# Editing a nanobody against the ParE protein

The surface that the nanobody comes to cover spans loops, strands and a helical stretch near the target's C-terminus, and mixes aromatic, aliphatic and charged side chains. The target is the plasmid stabilization system protein ParE from Verrucomicrobiales.

Target sequence: MSSFELTYLADQDLEGIALYTLERWDEDQADKYLSAFDTHFEEIAEGYLHTRSFFKHRDDVRFSKCQKHVVFHLVREDEPPLILAVFHESMELMSRLKNRLEELD

Starting nanobody: QVKLEESGGGLVQAGGSLRLSCAASGSTSNILPMGWFRQAPGKEREFVADIYMVNGSTYYADSVKGRFTIYRDNYKNTVYLQMNSLKPEDTAVYYCNAEGLLDGREYWGQGTQVTVSS

Co-folded model of the target and the binder:
């Protein structure tokens, strides 16, 4: 059983980040940046990471910052946390989140 | 920084209606919810309603459900509170509130007085 899971779109987010970083940075810098996401997701799953609730009225959709990116995840009963999105902090986060949040139902 | 400007308060007879507005300016692109709290003299500030700018989800205090309606205009970064069937117990200063995603700060307007006469 995996300690966390990613949606298809969250996996696509990471692929885009990988392409961007490998084109612009040396391989060592890119590897460190990308590896930090795996560590971050493990920390979410283990409960060691301080995260913030996205909605005031429910606490299962949560977010946290990893380097220059914001990670959104869903806490699920009896299942691993689900990574919903990994967006660069400079993006228009609210417009990008709209479709991702609609898929939670 | 985000600035919030309320308008629309005033004096109205019981059973009447008012519409409050709250316009956000400044660094508004990552505001999570906008909404309203109110405070009557000698009482604690209480939640009234809010709306999430991302998807339009609304939430209301039980005391106002069915009488108040919150809605948004994302183009203007403005939230409205339509208050119908007003009662004297709705008399309070109404404060606009917003929360920023990235900075984690709450922003408050200066308040607008709503007075409902019997």

All structures and binding effects described here come from computation rather than experiment. Residues are numbered sequentially along each chain, not by an antibody scheme. Every edit is in the binder, and each variant is compared with the template, the best design up to that point.

## V54->I + G104->L

These edits enlarge V54 in CDR2 and G104 in CDR3. Neither has assignable contacts, because the starting design has no reliable placement on the target. The pair is predicted to diminish binding and is dropped. The variant's placement is also uncertain, so contacts offer no explanation.

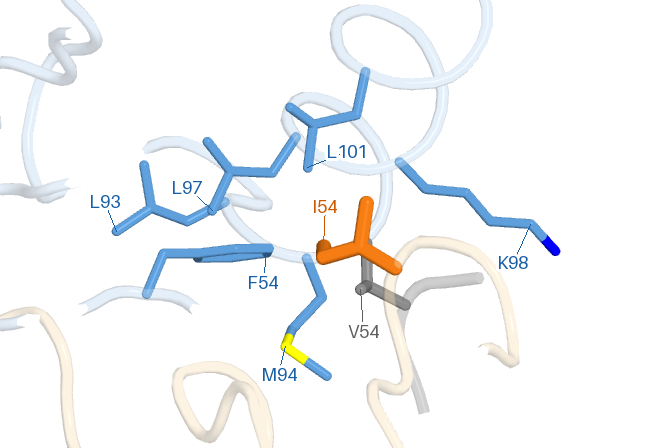
V54->I near target F54, M94 and L97, with the old side chain gray, the new one orange and target residues blue. Here and below, any dashes link polar atoms that lie close in one sampled model; the text follows the consensus of the predictions, so the two can differ.

## P33->D

P33 in CDR1, likewise without known contacts, becomes an acid. By the model, this variant is far more likely to bind, and it becomes the template. The nanobody now takes a defined position, with D33 forming a salt bridge to target K56. Pairing with this loop lysine, which proline cannot do, probably anchors the complex.

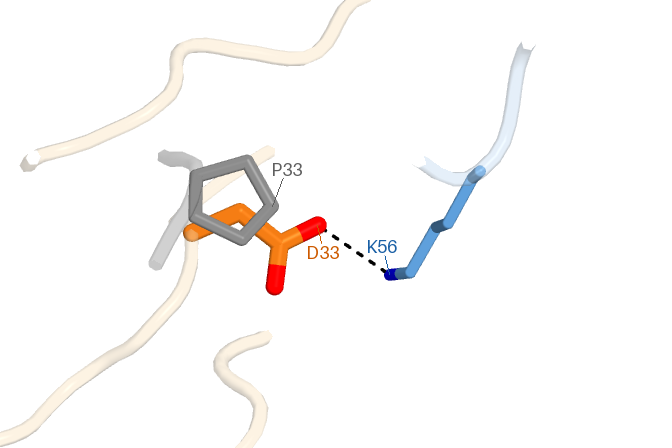
P33->D beside target K56.

## N30->M + N55->F

N30 in CDR1 rests against target L93 and hydrogen-bonds to its backbone, while N55 in CDR2 grazes target F55. Making both hydrophobic is predicted to weaken binding greatly, and the template stands. No dependable pose remains. Methionine cannot reproduce the amide's hydrogen bond, but either edit could be responsible.

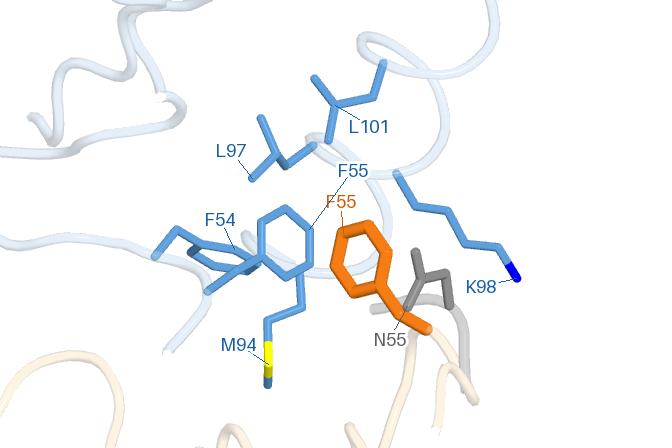
N55->F near target F54, F55 and K98.

## I31->R + D50->G

I31 in CDR1 only brushes target M94, and D50 in CDR2 lightly touches target K56 and H57. Predicted binding diminishes sharply, so neither edit is kept. The model can no longer place the nanobody with confidence. Adding a positive charge and removing a negative one may suit this basic site poorly.

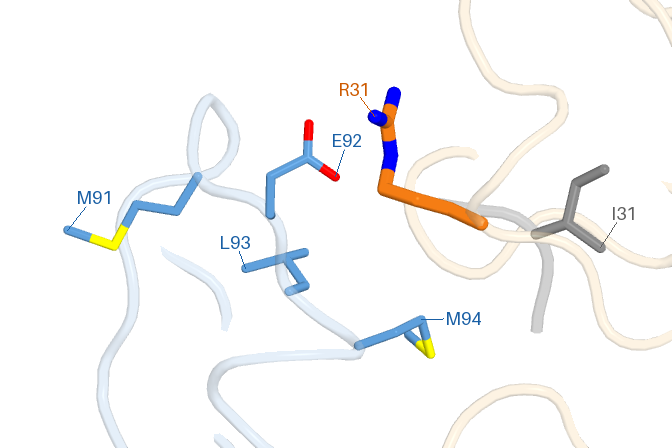
I31->R near target L93 and M94, with the variant overlaid on the earlier pose.

## N55->D + L101->I

Binder N55 sits at the edge of target F55. Binder L101, in CDR3, lies against target F63, V70, F72 and L93, and its backbone hydrogen-bonds to target R52. The variant is much less likely to bind, by the model, and is set aside. Its pose is unresolved, leaving open whether the new charge or the altered branching is at fault.

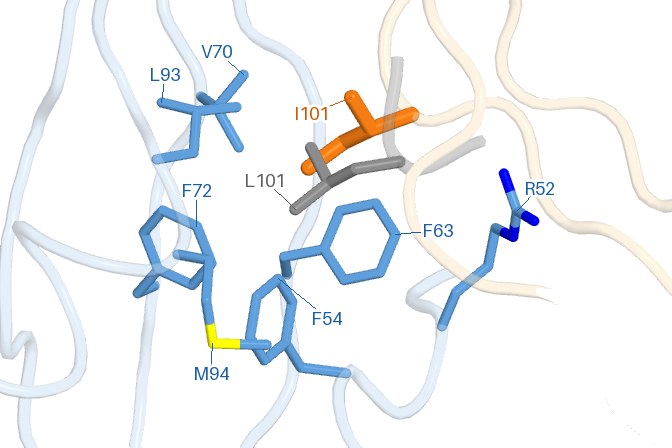
L101->I among target F63, V70, F72 and L93.

## D33->S

This edit replaces the aspartate that pairs with target K56. It is predicted to weaken binding substantially, and D33 stays. S33 hardly reaches the lysine. Binder D50 takes up a salt bridge to K56 and a hydrogen bond to target H57, while CDR3 gains contact with target F54 but loses target F72 and a backbone bond to R52. The substitute bridge apparently cannot make up for a neutral position 33.

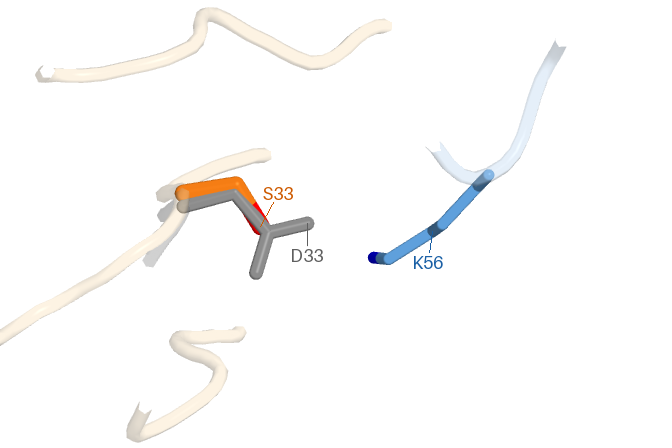
D33->S beside target K56.

## L102->F

L102 in CDR3 leans on target E89. With phenylalanine here, the model predicts much weaker binding, and leucine is retained. The complex loses its defined arrangement, perhaps because a rigid ring fits poorly where the smaller leucine sits.

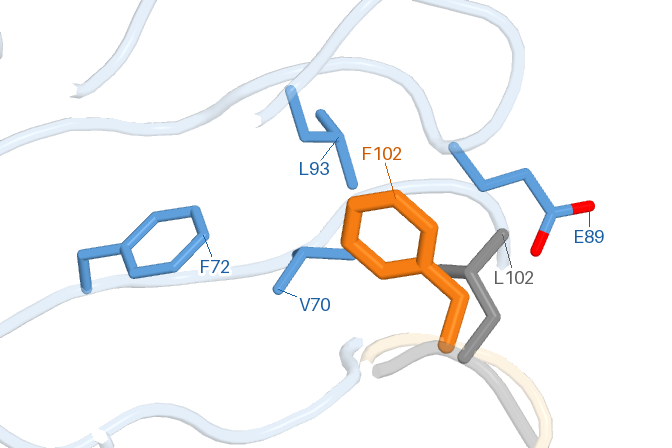
L102->F near target V70, F72, E89 and L93, with the variant overlaid on the earlier pose.

## I31->A + G104->Q

Binder I31 makes slight contact with target M94, as binder G104 does with target R52. The pair is predicted to diminish binding severely and is discarded. No reliable pose emerges, which such faint contacts do not explain. Either residue might instead help shape its own loop.

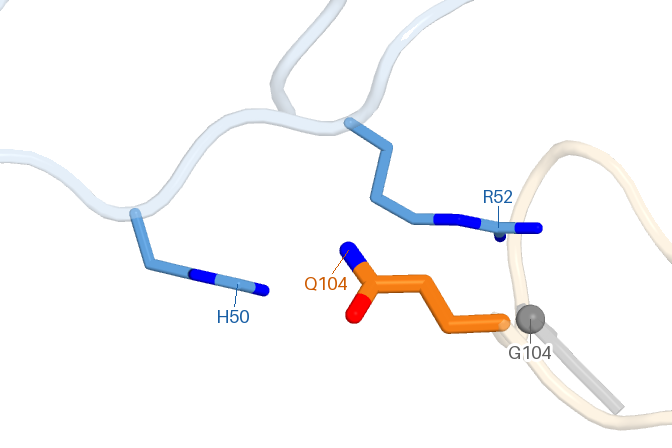
G104->Q near target H50 and R52.

## Y59->V

Y59 in CDR2 lies against target H57. Valine leaves predicted binding essentially unchanged, so the template keeps tyrosine. V59 still contacts H57, and binder N30 gains a hydrogen bond to the backbone of target M91. An aromatic ring seems unnecessary here.

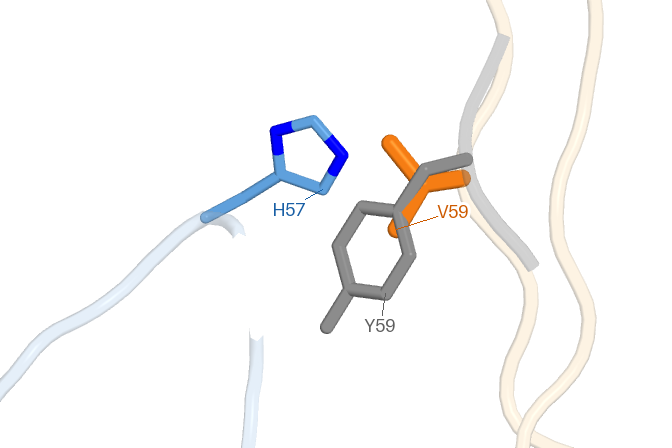
Y59->V beside target H57.

## L101->Y

Binder L101, nestled among target F63, V70, F72 and L93, now changes alone. The tyrosine variant is far less likely to bind, by the model, and is not carried forward. Its placement becomes uncertain. The hydrophobic pocket probably has too little room for the ring and no good partner for its hydroxyl.

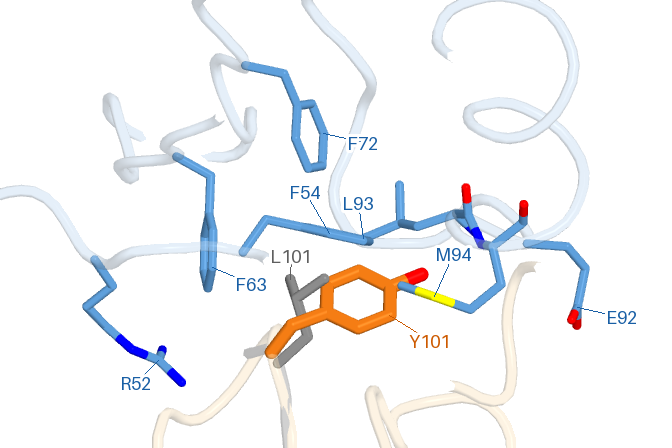
L101->Y near target F54, F63, F72 and L93, with the variant overlaid on the earlier pose.

## D33->S + N55->S

Serines replace binder D33, the partner of target K56, and binder N55, which skims target F55. A large weakening of binding is predicted, and the template is unchanged. The pose is now undefined. Since D33->S alone is already costly, the missing salt bridge is a plausible cause, though N55->S may contribute.

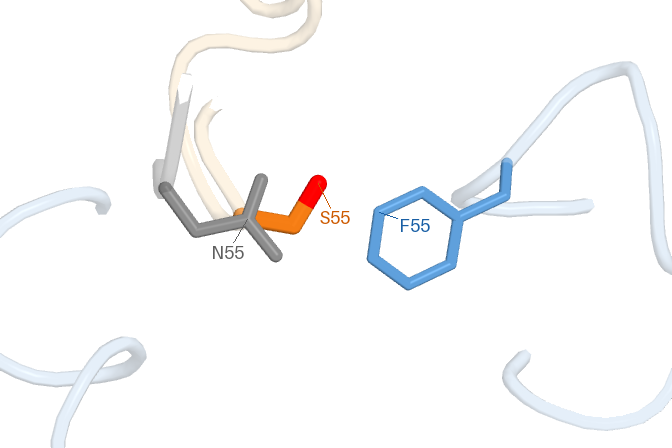
N55->S near target F55, with the variant overlaid on the earlier pose.

## L32->K + L101->I

L32 in CDR1 contacts target F54, and binder L101 occupies the hydrophobic pocket. Together the edits are predicted to boost binding, and both enter the template. K32 hydrogen-bonds to the backbone of target F54 and lies along target F54, F63 and M94. I101 keeps the backbone bond to R52 and meets the target's F54 and M94 in place of V70 and L93. Binder Y52 also reaches F54, while binder N30 lets go of L93.

Lysine may suit this spot because its long carbon chain can cover hydrophobic residues while its amine donates a hydrogen bond, although neither edit is tested alone.

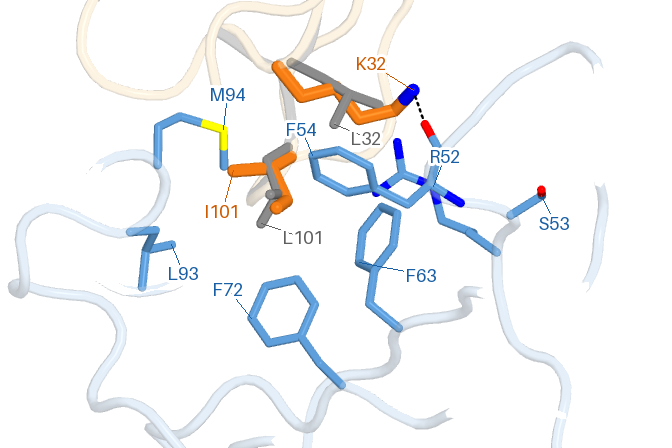
L32->K + L101->I among target F54, F63, F72 and M94.

## G100->D + I101->L

In CDR3, G100 and I101 both make backbone hydrogen bonds to target R52, and I101 sits against target F54, F63, F72 and M94. This variant is predicted to strengthen binding and becomes the template. L101 keeps those contacts and recovers target V70, and binder D50 gains a hydrogen bond to target H57. D100 loses the glycine's bond and only grazes R52. Leucine may fill the pocket better, or the acid may complement the nearby positive charge; the two cannot be separated.

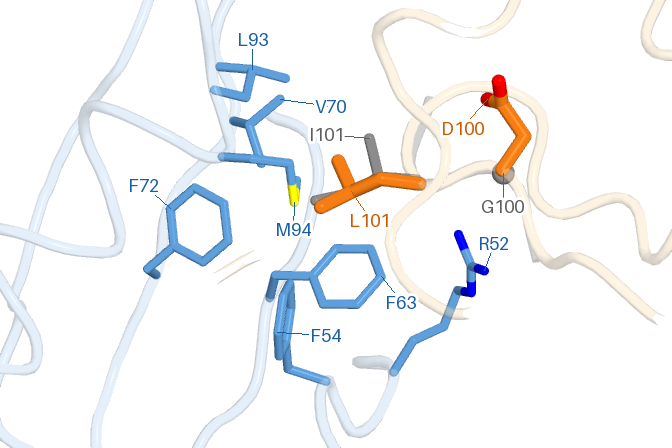
G100->D + I101->L near target R52, F63, V70 and F72.

## N55->L + Y59->H

Binder N55 now has no lasting target contact, and binder Y59 rests on target H57. The model finds the variant less likely to bind, so both edits are dropped. L55 reaches the target's L101 and E102, and H59 stays on H57. However, binder K32, V54 and L101 lose target F63, F55 and V70, respectively. New contact at the rim may come at the expense of central packing.

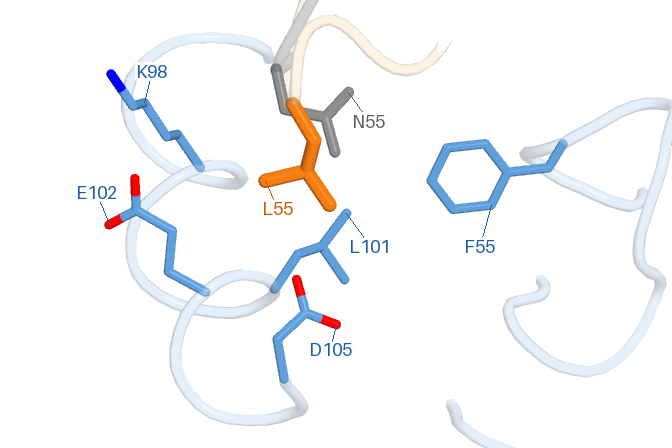
N55->L near target F55, K98, L101 and E102.

## K32->D + D33->E

Binder K32 bonds to the backbone of target F54 and lies across F54, F63 and M94, while binder D33 pairs with target K56. These edits are predicted to diminish binding greatly and are rejected. E33 preserves the salt bridge, but D32 gives up the hydrogen bond and F63. Binder F47, Y52 and N97 also lose contacts with target H57, F54 and K56, respectively. A short acid probably suits the hydrophobic surface poorly, and the longer glutamate may displace its neighbours.

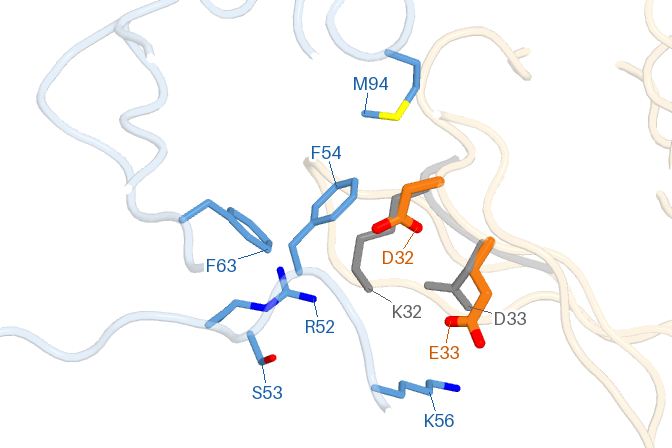
K32->D + D33->E near target F54, K56, F63 and M94.

## M53->W + D100->V

M53 in CDR2 packs against target M94, and binder D100 brushes target R52. The pair is predicted to weaken binding, and the template stays. W53 scarcely meets M94, and V100 has no stable contact. Binder L101 and L102 gain target L93 and V70, respectively, but binder K32 loses F63 and M94, and binder D50 loses its bond to H57. The bulky tryptophan may shift the interface, or the removed charge may matter.

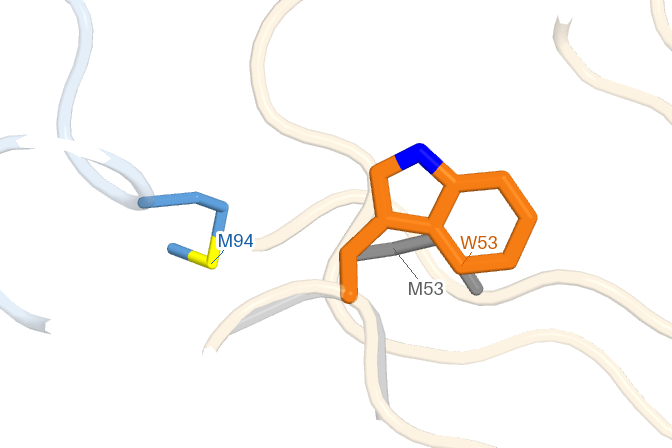
M53->W beside target M94.

## The final design

The best design carries L32->K + P33->D + G100->D, with leucine restored at position 101. By the model, it is far more likely to bind than the start, and its interface is predicted with confidence.

Final nanobody: QVKLEESGGGLVQAGGSLRLSCAASGSTSNIKDMGWFRQAPGKEREFVADIYMVNGSTYYADSVKGRFTIYRDNYKNTVYLQMNSLKPEDTAVYYCNAEDLLDGREYWGQGTQVTVSS

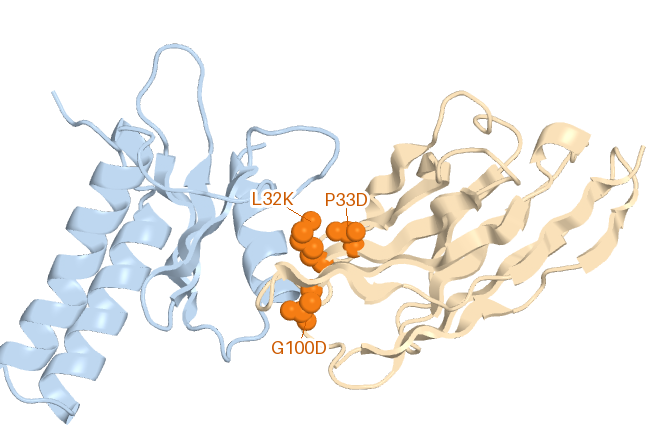
The final complex, with the target pale blue, the binder pale orange and side chains that differ from the start as orange spheres.

## What this target wants from a binder

The predictions favor acidic side chains facing the target's basic loop. Aspartate at binder position 33 has the clearest support, from both its introduction and its removal. Its partner, target K56, also forms salt bridges with binder E99 and E106 and a hydrogen bond with binder N97, while E99 pairs with target R52 as well. Binder F47, D50 and Y59 surround target H57, and position 59 tolerates valine.

On the hydrophobic surface, the predictions favor aliphatic side chains of moderate size. Binder L101 fits among target F54, F63, V70, F72 and M94, with binder L102 beside it on target E89 and L93. Binder Y52, M53 and V54 extend the cover across target F54, F55 and the helix from M94 to L101. Lysine at binder position 32 combines packing with a hydrogen bond to the target backbone, although it, like D100, is supported only by paired edits.

The clearest things to avoid, by the model, are a neutral residue at binder position 33 and aromatic rings at 101 or 102. Paired edits also suggest caution with an acid at 32, tryptophan at 53, and changes at 31, 55 or 104, even though these last positions make little contact with the target.